Interviewer: How does a small protein grip a site made mostly of loops, where exposed aromatic rings sit among charged side chains that water already accommodates? The target is a bacterial TatD family deoxyribonuclease, paired with an 89-residue minibinder.

Target: MTDTHAHLDRLEAPDEALERARDLRAVLTLGTDTASSEAALGFAETWPNVYAGVGLHPTEAEAFSQEVAERLRALAAHPRVRASGETGLDYYWEAATPAAQFRVLEFQLELALAHDLVMVFHVRSKDGSDAAERDLEAWLRQHRPPRFVLHAFGGDLQLAETGLELGGYVSFAGNLTYKKNAHLREAAAALPADRLLVETDSPYLPPVPKRGKRNEPAFVRYTLEALALAHGVGFEAMERTTDANAERLFRW

Starting binder: MEDKEFKSGMFYAEIDEGDDDDEYYVYLQYRENVYNFIVKKKDVDKLAEHVEKFANGDLSDEEMLEYFEDNFDLDEVDFKILKRIFYRR

The predicted pose of the binder on its target:
Amino acid sequence: MTDTHAHLDRLEAPDEALERARDLRAVLTLGTDTASSEAALGFAETWPNVYAGVGLHPTEAEAFSQEVAERLRALAAHPRVRASGETGLDYYWEAATPAAQFRVLEFQLELALAHDLVMVFHVRSKDGSDAAERDLEAWLRQHRPPRFVLHAFGGDLQLAETGLELGGYVSFAGNLTYKKNAHLREAAAALPADRLLVETDSPYLPPVPKRGKRNEPAFVRYTLEALALAHGVGFEAMERTTDANAERLFRW
Amino acid sequence: MEDKEFKSGMFYAEIDEGDDDDEYYVYLQYRENVYNFIVKKKDVDKLAEHVEKFANGDLSDEEMLEYFEDNFDLDEVDFKILKRIFYRR
């Protein structure tokens, strides 16, 4: 099993969580600013199955500066870094202007190209809108990053179809298991198995039956169970498929 | 109770029907801080009222934390996380 997206620096007891997750093939932990990117690399240097992403989250985009760029470039050179991210667009929180978010996207593409990293995209629109998804879709068509994943996929099939056409991957988080999210299970069933990943987004989005708990990498098994069920295959077959997909994408 | 969401600035809360008829899933967030718990059906309407008042600025940080202390069994980790969420610090 592979957890392709976590925020280990935000867990209350990350070392204990990683001990419970020792049998996972890999855990990718994502920075969202310079400090969290440094922490992500620290976990990757300490734990043999942990890899890091370095980036400035779209909600932090107003903090982008030459100093931030120089620090993130330095971190991205480390062999345990496999992702340029978390990056993308967030029109839900309105924490940063779209212009600032696109400047950071361009920078994160620079890191991905310079170090052969996977771009890890966050995308979220306001309720009743798809503006962020449409803008990211247009950006992907224009810039064509060679390797990327749509993290915690929200169900916008038009974005997924464009992403797949361009060689991207789609990752499902624990909200795939939620009773109200039949549309996510339908999307998972409709997408090709060789482009699917699973993740926890720890500590966020705990899957059923763990919804009363803070999420952790070991809980990725419950999201994997839901994905296998949506595809009508056995757990072990989906585990092999998603593990192979992650190894192919992240080259770990 | 129907599924409900509340949002105010960087505060977010969600109350979803549980898998058991007698329970609801509650999700609280302020920025990177999250708290998940389960509430009984008999308590969910009072909880939703407190969450709405807090989100609207009609309930203080201290009153919200006191409500949780008085109505739910909190350990030290629970209390620490809820303080970050309600005091927005």

Designer: It has to cover the rings while finding partners for the charges it buries. All structures and binding effects here are computed, not measured.

Interviewer: Binder loop residue E32 rests against target R10 and makes a backbone hydrogen bond to target Y204. How does E32Y look?

Designer: Promising: predicted binding improves, making this the running best. Tyrosine keeps both contacts and adds packing and a hydrogen bond with target E60, which probably prefers a donor to another acid.

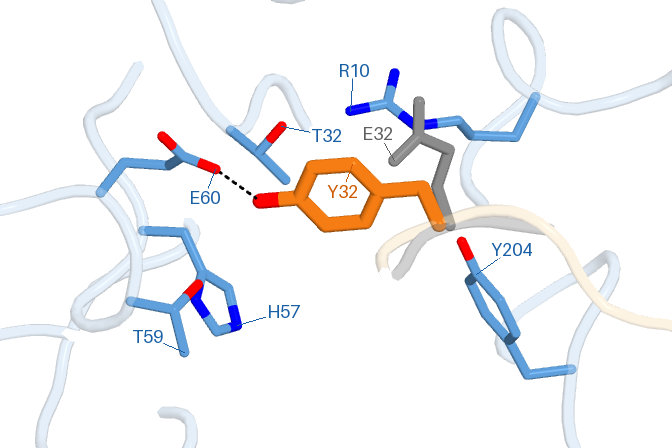
E32Y near target R10, E60 and Y204, with the old side chain gray, the new one orange and target residues blue. The close-ups each come from a single predicted structure, whose polar contacts are dashed; only those that persist from model to model count as bonds in the text.

Interviewer: Binder loop residue D19 grazes target K179 and V208, while helical R84 forms a salt bridge with target E12. Good or bad: D19E+R84K?

Designer: Neither, by prediction, so both are dropped. E19 settles against V208, while K84 hardly reaches E12.

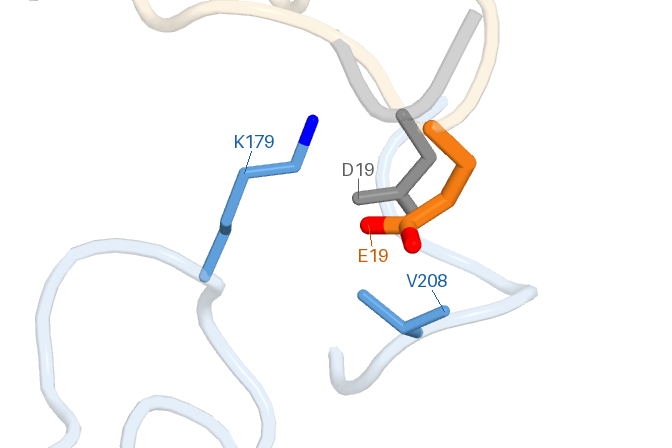
D19E with target K179 and V208.

Interviewer: Binder strand residue E14 pairs with target K180, and loop residue R31 with target E60. If the running best acquires E14I+R31K, which way does binding move?

Designer: Downward, the model predicts. Neither replacement holds a steady contact. Losing the salt bridges probably hurts, though their shares are unresolved.

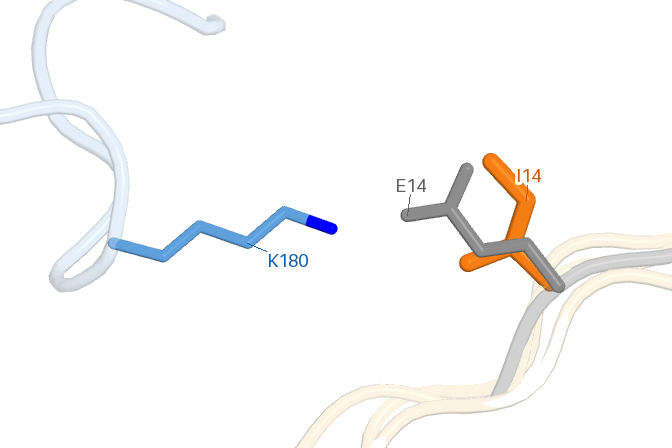
E14I with target K180.

Interviewer: Binder strand residue I38 lies against target G212. Which direction does binding take with I38V?

Designer: No change is predicted, and isoleucine stays. The shorter valine only brushes G212, suggesting this contact contributes little.

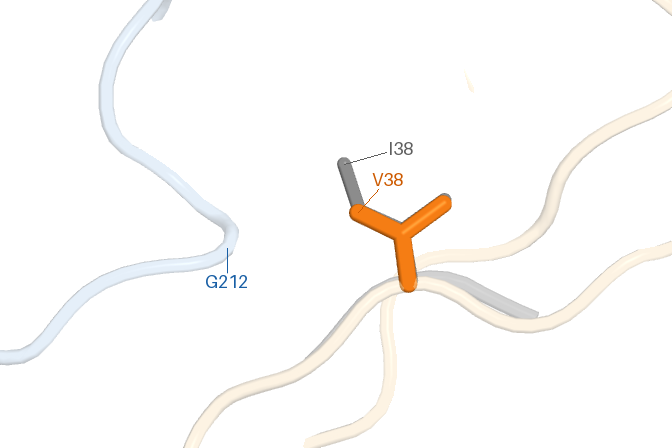
I38V with target G212.

Interviewer: On the binder's strands, E14 pairs with target K180 and Y25 leans on target R211. How does E14K+Y25R look?

Designer: Very poor: predicted binding deteriorates sharply, and no reliable pose emerges. Both edits put positive charge beside positive target residues, so repulsion is plausible.

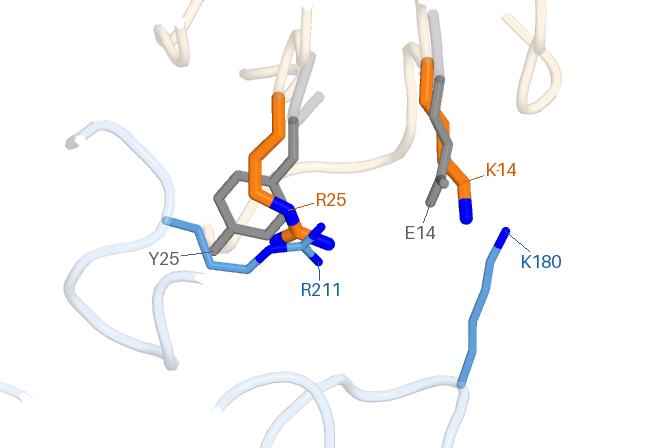
E14K+Y25R with target K180 and R211.

Interviewer: Binder strand residue Y12 touches target Y92 and W93, and helical K80 pairs with target E12. Good or bad: Y12L+K80R?

Designer: Good, in the prediction, and both join the running best. Leucine retains W93, and arginine retains the salt bridge. Binder E5 gains a hydrogen bond to Y92, while binder E14 loses its bridge to K180, which therefore seems dispensable. The smaller leucine may let the strands settle differently, but neither edit can take sole credit.

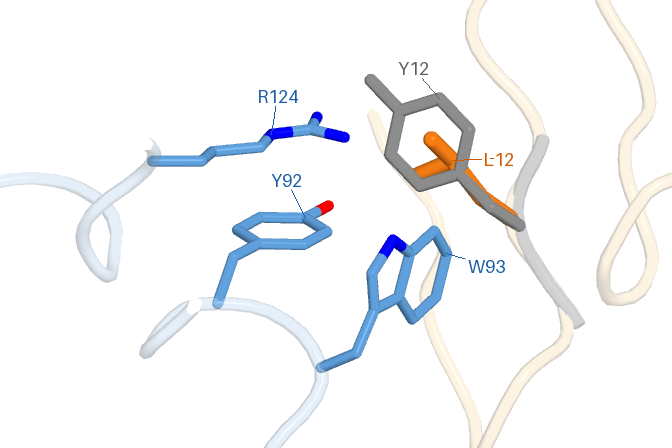
Y12L with target Y92, W93 and R124.

Interviewer: Binder E5 hydrogen-bonds to target Y92 near the like-charged target D127, and binder F11 skims target W93. Both occupy strands. Where would E5D+F11E move binding?

Designer: Far downward, by prediction. E11 meets W93, but D5 has no steady contact, binder K7 releases Y92 and binder M10 leaves W93. A shortened acid, a lost hydrophobic ring, or both may unsettle this patch.

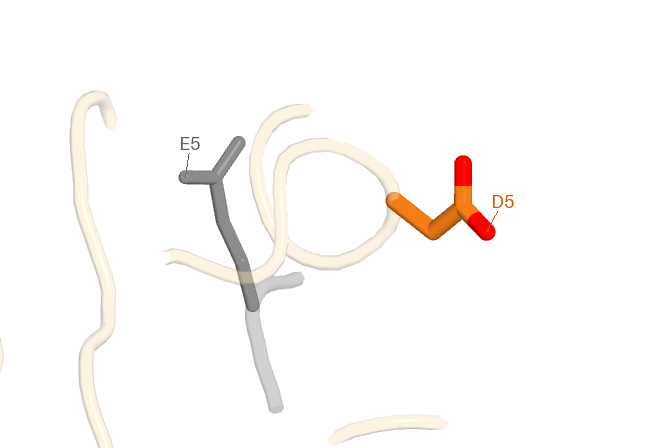
E5D, with the old binder overlaid on the new pose and no target residue close enough to draw.

Interviewer: E49, in the binder's first helix, has no lasting target contact. What direction does the E49K variant take?

Designer: Predicted binding holds level, so E49 remains. Lysine finds no partner either, which probably explains why the charge reversal goes unnoticed.

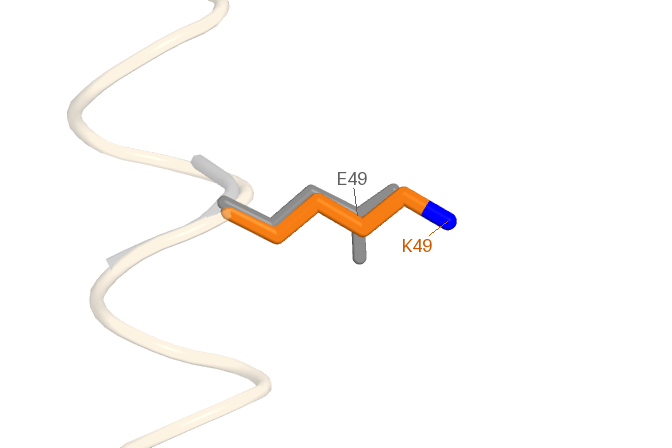
E49K, with no target residue close enough to draw.

Interviewer: Binder K7 lies against target Y92 and W93 and hydrogen-bonds to the Y92 backbone. Binder N36, also on a strand, touches target P206. How does K7M+N36E look?

Designer: Poor; predicted binding deteriorates. Methionine keeps the packing but loses the hydrogen bond. E36 touches target G212 and pairs with target R211, while binder D16 loses its own bridge to R211, and binder V34 and I38 shed contacts. The new bridge may merely replace an existing one.

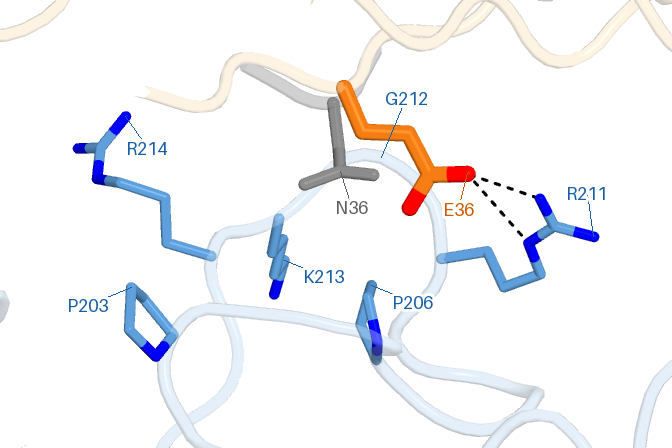
N36E with target P206, R211, G212 and their neighbors.

Interviewer: Binder D19 still just grazes target K179 and V208. Good or bad: D19E alone?

Designer: Neither, as modelled, and it is not kept. The longer acid again reaches V208, apparently too modest a contact to matter.

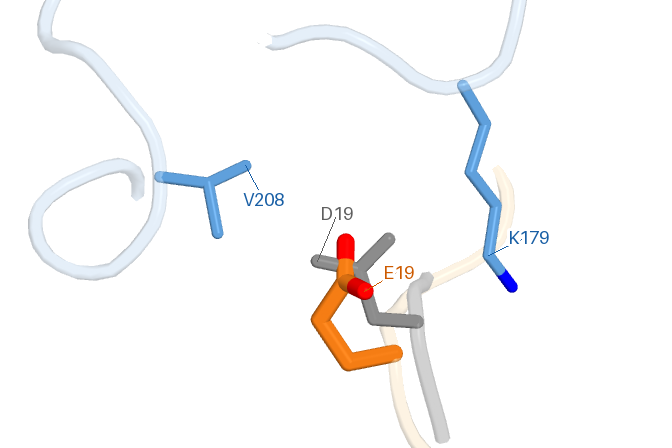
D19E with target K179 and V208.

Interviewer: Binder strand residue V34 sits against target P203 and Y204. Which way would V34F move binding?

Designer: Downward, the prediction says. Phenylalanine keeps both and adds packing and a backbone hydrogen bond with target R214. However, binder N36, I38 and V77 lose their packing against target P206, G212 and E12, respectively. The bulky ring probably displaces its neighbors.

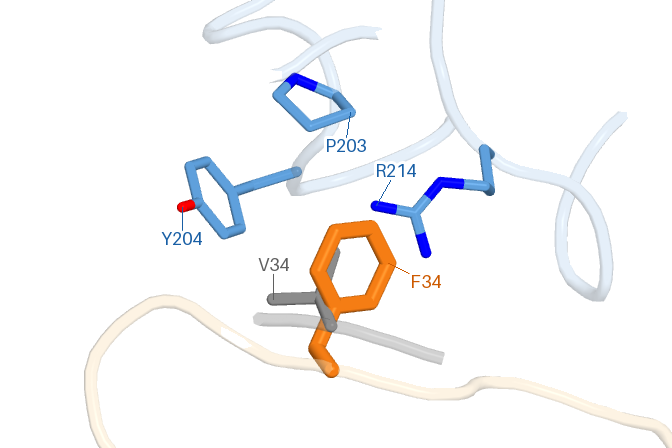
V34F with target P203, Y204 and R214.

Interviewer: Binder loop residue G9 brushes target W93. Binder Y32 touches target R10 and T32 and hydrogen-bonds to target E60 and, through its backbone, Y204. What direction does G9A+Y32F take?

Designer: Steeply downward, as computed. The pose shifts, A9 has no steady contact, and binder E5 and K7 lose their hydrogen bonds to target Y92. F32 still packs but lacks the hydroxyl that bonded to E60. That loss could be responsible, as could restricting a flexible glycine.

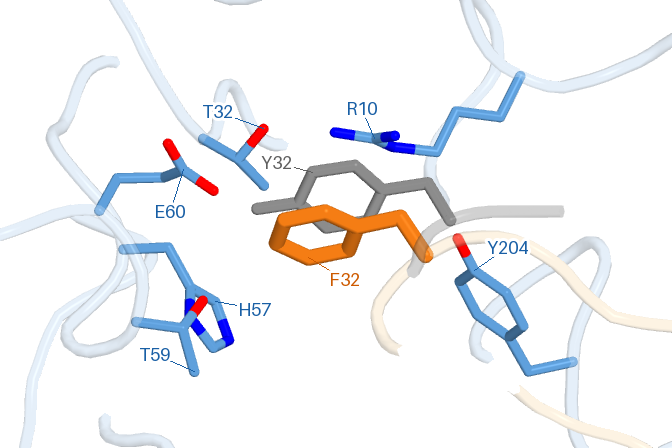
Y32F with target R10, T32, H57, E60 and Y204.

Interviewer: Binder V34 touches target P203 and Y204, and helical I81 touches target E12 and R214. How does V34T+I81H look?

Designer: Unremarkable, with predicted binding about the same, so neither stays. Both replacements hydrogen-bond to R214, but T34 loses P203 and H81 loses E12. Polar gains may offset lost packing.

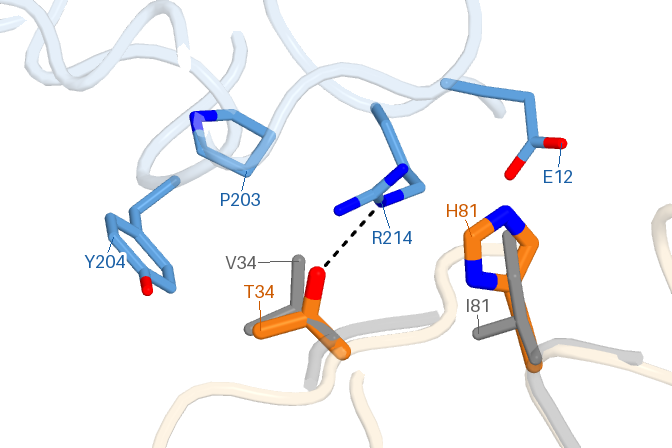
V34T+I81H with target E12, P203, Y204 and R214.

Interviewer: On the binder's strands, Y27 grazes target Y204, and F37 grazes target R211 and G212. Good or bad: Y27T+F37M?

Designer: Good: predicted binding improves, and both enter the running best. T27 has no steady contact and M37 remains marginal, so the contacts do not explain the gain.

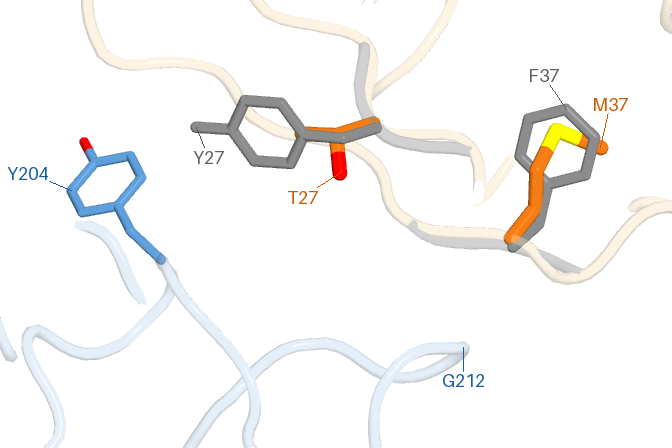
Y27T+F37M with target Y204 and G212.

Interviewer: Which design comes out best overall?

Designer: The one carrying Y12L+Y27T+E32Y+F37M+K80R. It is predicted to bind far better than the start, with a confidently modelled interface.

Final binder: MEDKEFKSGMFLAEIDEGDDDDEYYVTLQYRYNVYNMIVKKKDVDKLAEHVEKFANGDLSDEEMLEYFEDNFDLDEVDFRILKRIFYRR

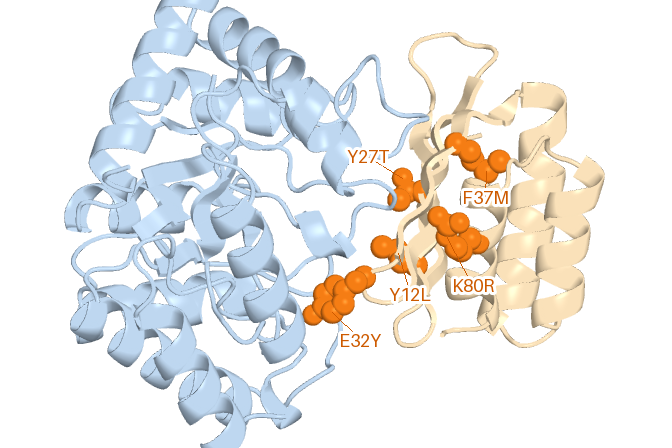
The final complex, with the target pale blue, the binder pale orange and side chains differing from the start as orange spheres.

Interviewer: What does this target want from a binder?

Designer: The predictions favor tyrosine at binder position 32, offering a ring to target R10 and a hydroxyl to target E60, which also pairs with binder R31. Target Y92 takes hydrogen bonds from binder E5 and K7, while target W93 takes nonpolar packing from binder K7, M10 and L12. A compact side chain at binder 34 suits target P203 and Y204.

The favored design also matches charges locally: binder D16 meets target K180 and R211, binder D78 meets target R214, and binder R80 and R84 meet target E12. The predictions argue against bulk at binder 34 and, less certainly because those edits come in pairs, against positive charges facing target K180 and R211 or losing the hydrogen bonds to target Y92 and E60.